Biochemist: The target is a DUF4286 family protein from Sphingobacteriaceae: MFIYNITILIEESIEQEWLSWVKINFIQTVMETGFFQSYQMLQVTDSPNEGLTYCVQFRTNEISSLQSYQSLYAPQIESEQQLAFANQLVTFSSTMKIIDEQ

The starting minibinder is: DELEGLTPVGRLAVEAFDLLFANVTEPAGKQIVEEVRQDLIRRLRKGELTAVETFDQAIDEAERRLANQ

Structural biologist: All the structures and binding outcomes here are predictions, with no measurements behind them.

Biochemist: The first round swaps binder leucine 20 to arginine. What happens?

Structural biologist: Leu20, in helix 1, rests against the target's Phe92. The swap is predicted to improve binding, so this becomes the template, the design later swaps build on. Arg20 keeps that contact, while binder Ala16 loses target Val90. Arginine's long stem may cover the ring while its charge faces water.

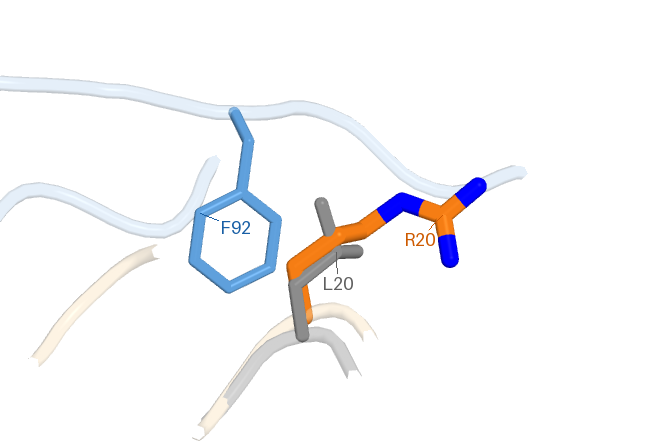
Leucine 20 to arginine beside target Phe92, with the old side chain gray, the new one orange and the target blue. Each close-up shows one of several predicted models, with close polar atoms joined by dashes; the text counts only contacts that most of the models share.

Biochemist: And glutamate 15 to alanine?

Structural biologist: Glu15, in helix 1, touches target Asn49. Predicted affinity increases, and the template takes the swap. Ala15 still meets Asn49, so the benefit may come from removing a negative charge near target Glu50.

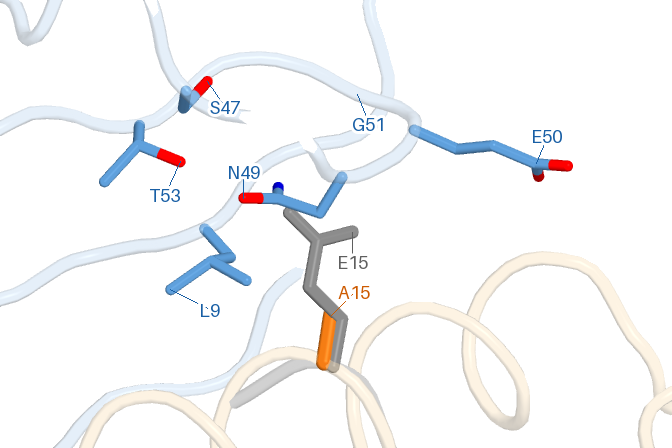
Glutamate 15 to alanine, with target Leu9, Asn49 and Glu50.

Biochemist: What about arginine 20 to tryptophan with phenylalanine 55 to tyrosine?

Structural biologist: Both old residues contact target Phe92, and Phe55, in helix 3, also meets Val90. The pair ranks far worse and is dropped. Trp20 spreads over target Phe92, Ser93 and Ser94, while Tyr55 leaves Phe92 and hydrogen-bonds to the Thr91 backbone. The added bulk may disturb the fit, but neither swap can be blamed alone.

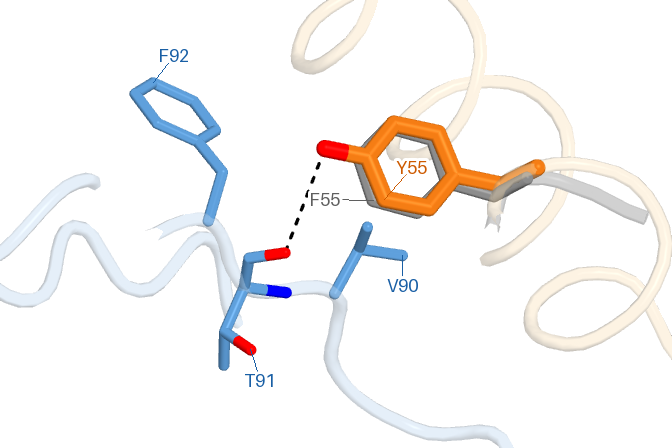
Phenylalanine 55 to tyrosine, with target Val90, Thr91 and Phe92.

Biochemist: Leucine 12 to tyrosine, together with alanine 13 to valine?

Structural biologist: In helix 1, Leu12 lies against target Leu9, Ile10 and Glu11, and Ala13 grazes Val90. This variant is predicted to bind far more weakly, so the template stands. No reliable bound arrangement emerges, which leaves crowding as only a guess.

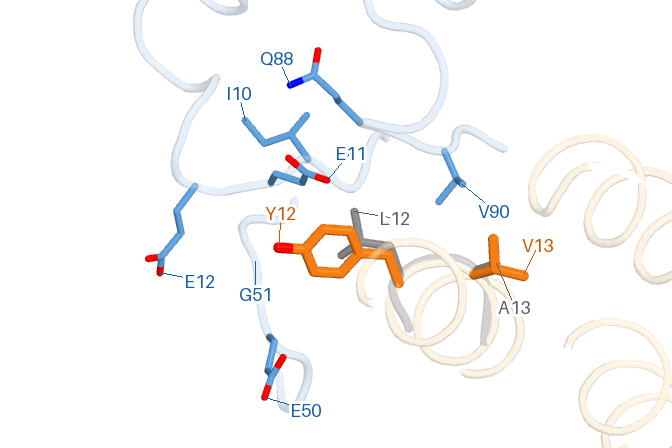
Leucine 12 to tyrosine and alanine 13 to valine, with target Ile10, Glu11 and Val90.

Biochemist: How does alanine 16 to valine fare?

Structural biologist: Ala16, in helix 1, sits against target Leu9 and Phe92, with a Val90 contact that comes and goes. Predicted affinity decreases sharply, and alanine stays. The binder cannot be placed with confidence, perhaps because a branched side chain will not fit between the helix and the target's strands.

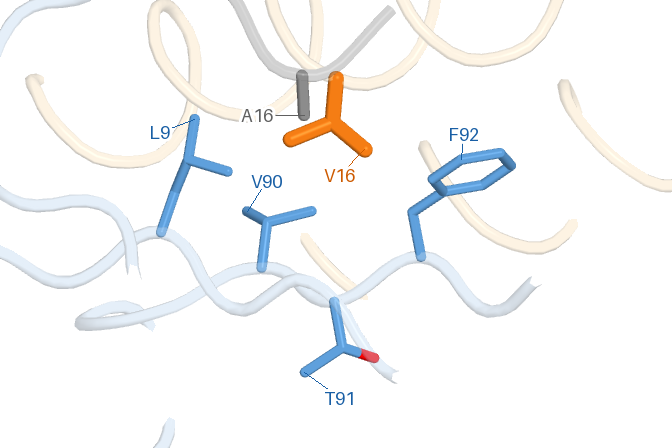
Alanine 16 to valine, with target Leu9, Val90 and Phe92.

Biochemist: And valine 52 to glutamine?

Structural biologist: Val52, in helix 3, touches Gln82 on a target helix. The variant is predicted to bind more tightly and becomes the template. Gln52 hydrogen-bonds to target Gln82 and the Thr91 backbone and leans on Val90, while binder Val9 gains target Gln88 and Leu89. The amide probably satisfies polar groups that valine cannot.

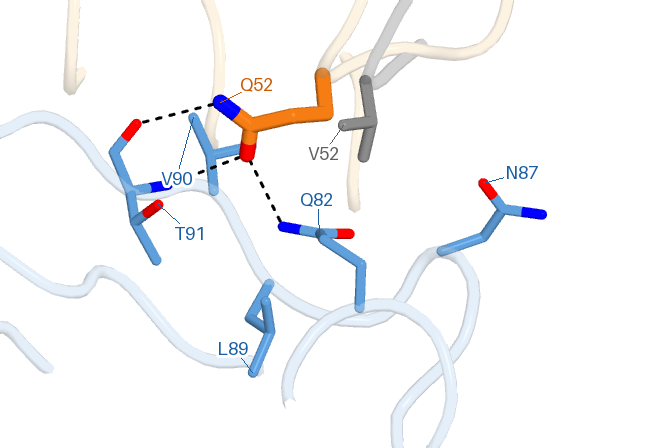
Valine 52 to glutamine, with target Gln82, Val90 and Thr91.

Biochemist: What does glutamine 52 to phenylalanine do?

Structural biologist: It replaces the amide bonded to target Gln82 and Thr91, and is predicted to impair binding severely. Phe52 touches the same residues but makes no hydrogen bonds, which likely explains the loss. The template keeps glutamine.

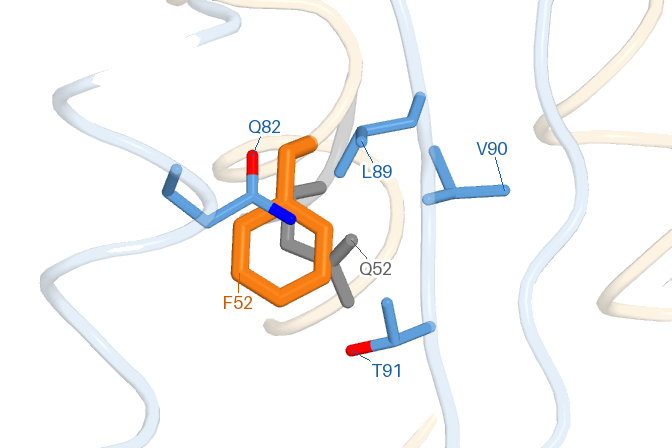
Glutamine 52 to phenylalanine, with target Gln82, Val90 and Thr91.

Biochemist: How about leucine 12 to phenylalanine?

Structural biologist: Leu12 nestles against target Leu9, Ile10 and Glu11. The swap ranks far worse and is set aside. Phe12 keeps those neighbors and adds target Glu50, Gly51 and Val90. The contacts alone don't explain the result, though the ring may be too big to sit comfortably.

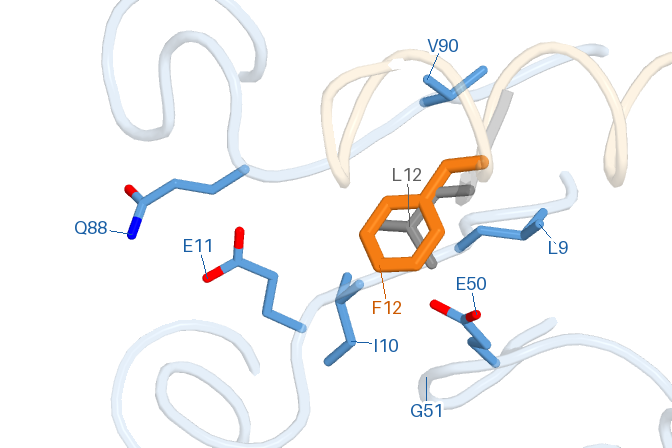
Leucine 12 to phenylalanine, with target Leu9, Ile10, Glu11 and Glu50.

Biochemist: The next round pairs glutamine 52 to methionine with phenylalanine 55 to asparagine. What follows?

Structural biologist: Gln52 bonds to target Gln82 and Thr91, and Phe55 covers Val90 and Phe92. Predicted affinity decreases, so neither is kept. Met52 retains the packing without the hydrogen bonds, and Asn55 touches only Val90. Binder Ile59 gains target Phe92, while Val9 loses target Leu89. Either the missing bonds or a polar group on a greasy patch could be responsible.

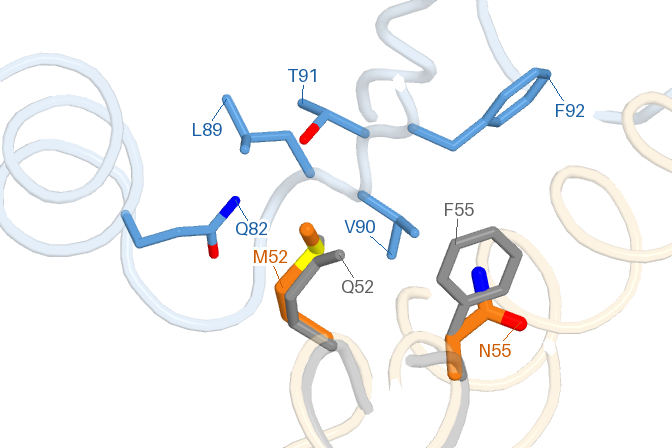
Glutamine 52 to methionine and phenylalanine 55 to asparagine, with target Gln82, Val90, Thr91 and Phe92.

Biochemist: Arginine 11 to lysine?

Structural biologist: Arg11, in helix 1, forms a salt bridge with Glu50 in a target loop. The variant ranks about the same, and arginine stays. Lys11 only brushes Glu50, suggesting that the bridge itself adds little.

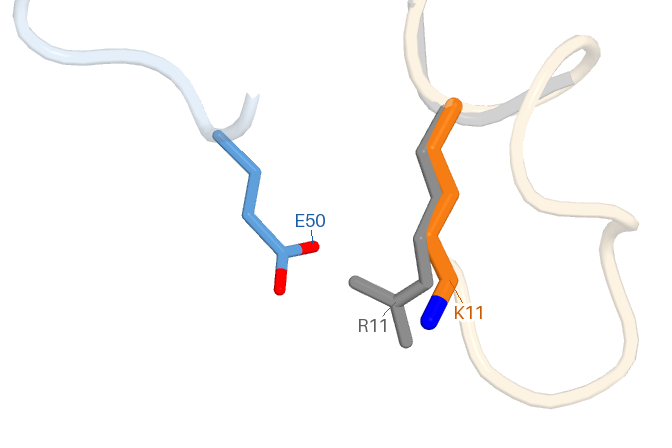
Arginine 11 to lysine, with target Glu50.

Biochemist: And leucine 12 to lysine?

Structural biologist: Leu12 again starts against target Leu9, Ile10 and Glu11. The lysine version is predicted to bind much more weakly and is discarded. Lys12 keeps those contacts and forms a salt bridge with Glu11, while binder Arg11 loses its own with target Glu50. Placing a charge in a partly hydrophobic site probably costs more than the new pairing returns.

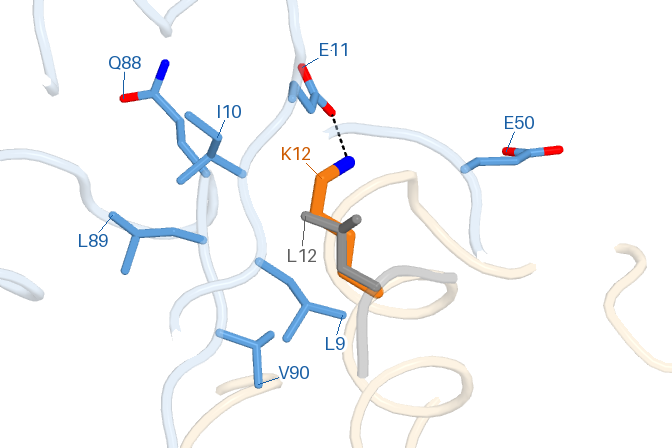
Leucine 12 to lysine, with target Leu9, Ile10, Glu11 and Glu50.

Biochemist: What comes of alanine 13 to methionine?

Structural biologist: Ala13 hardly reaches target Val90. Predicted affinity decreases greatly, leaving the template unchanged. Met13 presses on Val90, but binder Gln52 loses both that residue and its bond to the target's Thr91 backbone. The longer side chain seems to displace a more useful one.

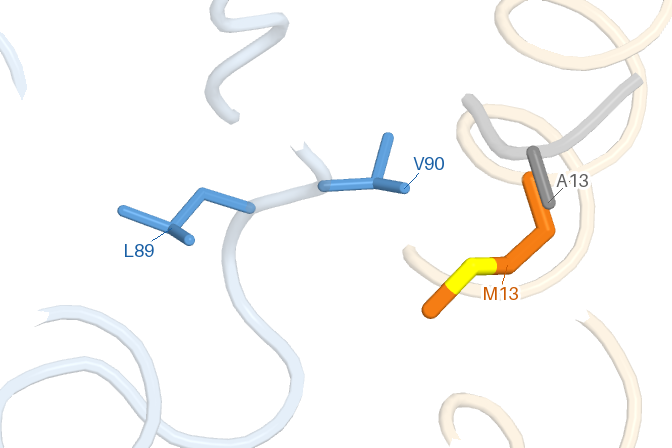
Alanine 13 to methionine, with target Leu89 and Val90.

Biochemist: Leucine 19 to methionine, plus threonine 25 to glutamine?

Structural biologist: Leu19, in helix 1, contacts target Leu9 and Phe92, while Thr25, in a loop, has no lasting target partner. Predicted binding is essentially unchanged, and neither is adopted. Met19 adds target Thr53, Gln25 stays free, and the backbone of binder Ala51 hydrogen-bonds to target Asn87. Position 19 appears to tolerate another hydrophobic chain.

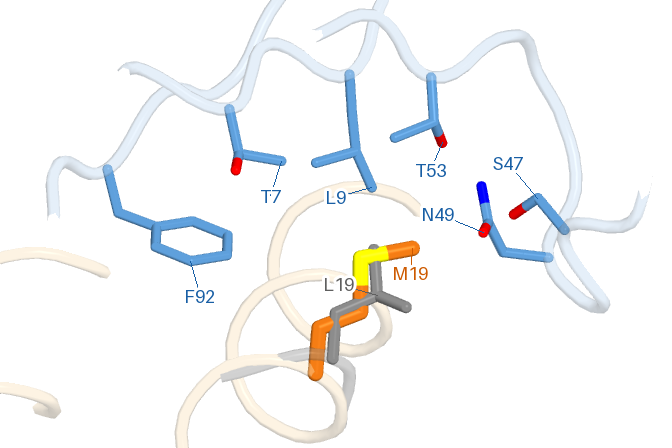
Leucine 19 to methionine, with target Leu9, Thr53 and Phe92.

Biochemist: What about glutamate 34 to alanine with arginine 43 to glutamine?

Structural biologist: Both lie in helix 2, without persistent target contact. The pair ranks about level with the template, which stays. The new residues don't engage the target either, which is presumably why.

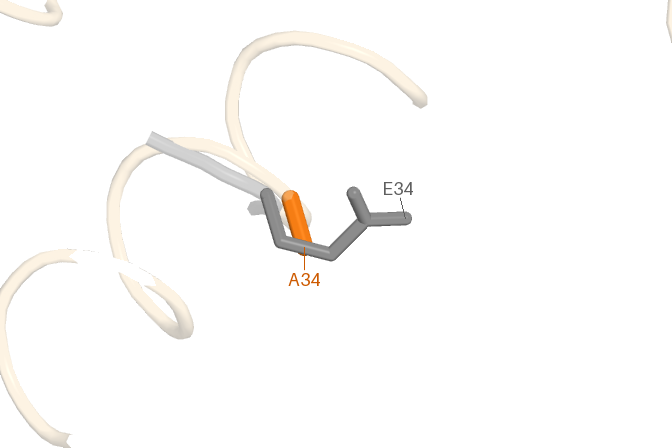
Glutamate 34 to alanine, with no target residue near enough to draw.

Biochemist: And leucine 19 to isoleucine with phenylalanine 55 to leucine?

Structural biologist: Leu19 meets target Leu9 and Phe92, and Phe55 meets Val90 and Phe92. Together the swaps are predicted to improve binding, and both enter the template. Ile19 keeps the same partners, Leu55 holds only Val90, and binder Ile59 now reaches Phe92. These aliphatic chains may fit the strands more snugly, though their contributions can't be separated.

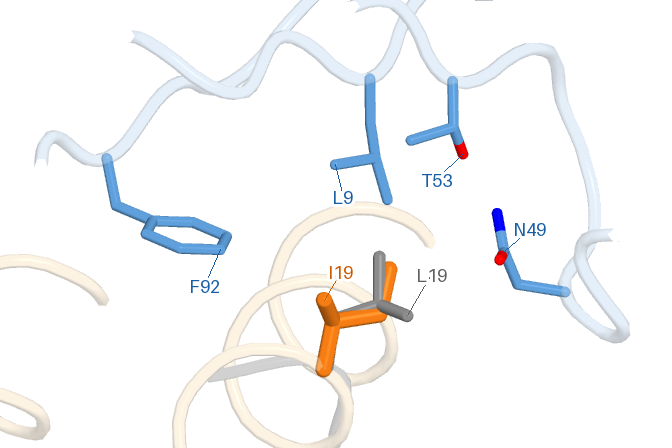
Leucine 19 to isoleucine, with target Leu9 and Phe92.

Biochemist: Glutamate 26 to aspartate?

Structural biologist: Glu26 is a loop residue with no stable hold on the target. Predicted affinity hardly moves, so glutamate remains. Asp26 has the same charge and also lacks a steady contact, so the interface probably feels little difference.

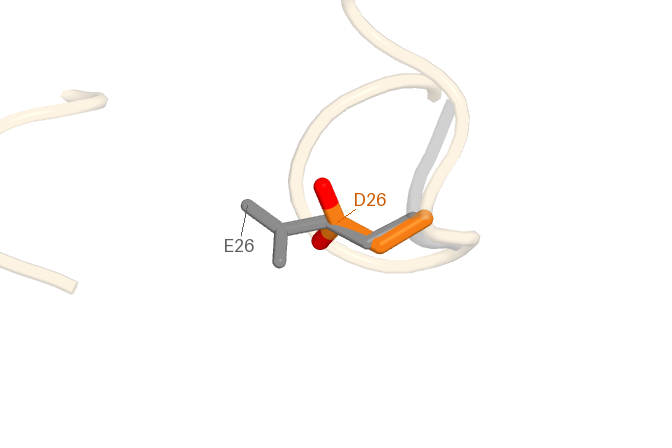
Glutamate 26 to aspartate, with no target residue close enough to show.

Biochemist: Which design is best overall?

Structural biologist: The one carrying Ala15, Ile19, Arg20, Gln52 and Leu55, which ranks far better than the start and has a confidently predicted interface: DELEGLTPVGRLAVAAFDIRFANVTEPAGKQIVEEVRQDLIRRLRKGELTAQETLDQAIDEAERRLANQ

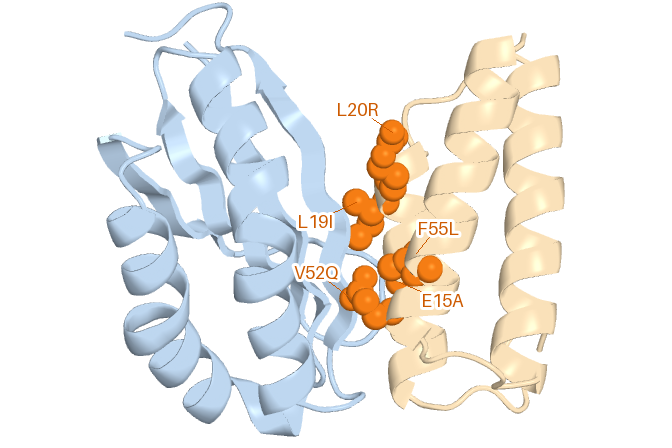
The final complex, with the target pale blue, the binder pale orange and side chains that differ from the start as orange spheres.

Biochemist: So what does this target want from a binder?

Structural biologist: The predictions favor helices 1 and 3 covering the target's Leu9, Val90 and Phe92 with aliphatic side chains: Leu12, Ile19, Leu55 and Ile59, with Val9 alongside. They also favor alanine at binder positions 13 and 16, where room seems scarce, alanine over glutamate at 15, arginine over leucine at 20, and a hydrogen-bonding glutamine at 52. Position 11 accepts arginine or lysine, and the swaps tried in the binder's loop and helix 2 make little difference.

They argue against an aromatic ring or lysine at 12, extra bulk at 13 or 16, and hydrophobic replacements for Gln52. Tryptophan at 20 and tyrosine or asparagine at 55 are also suspect, though each appears only alongside another swap.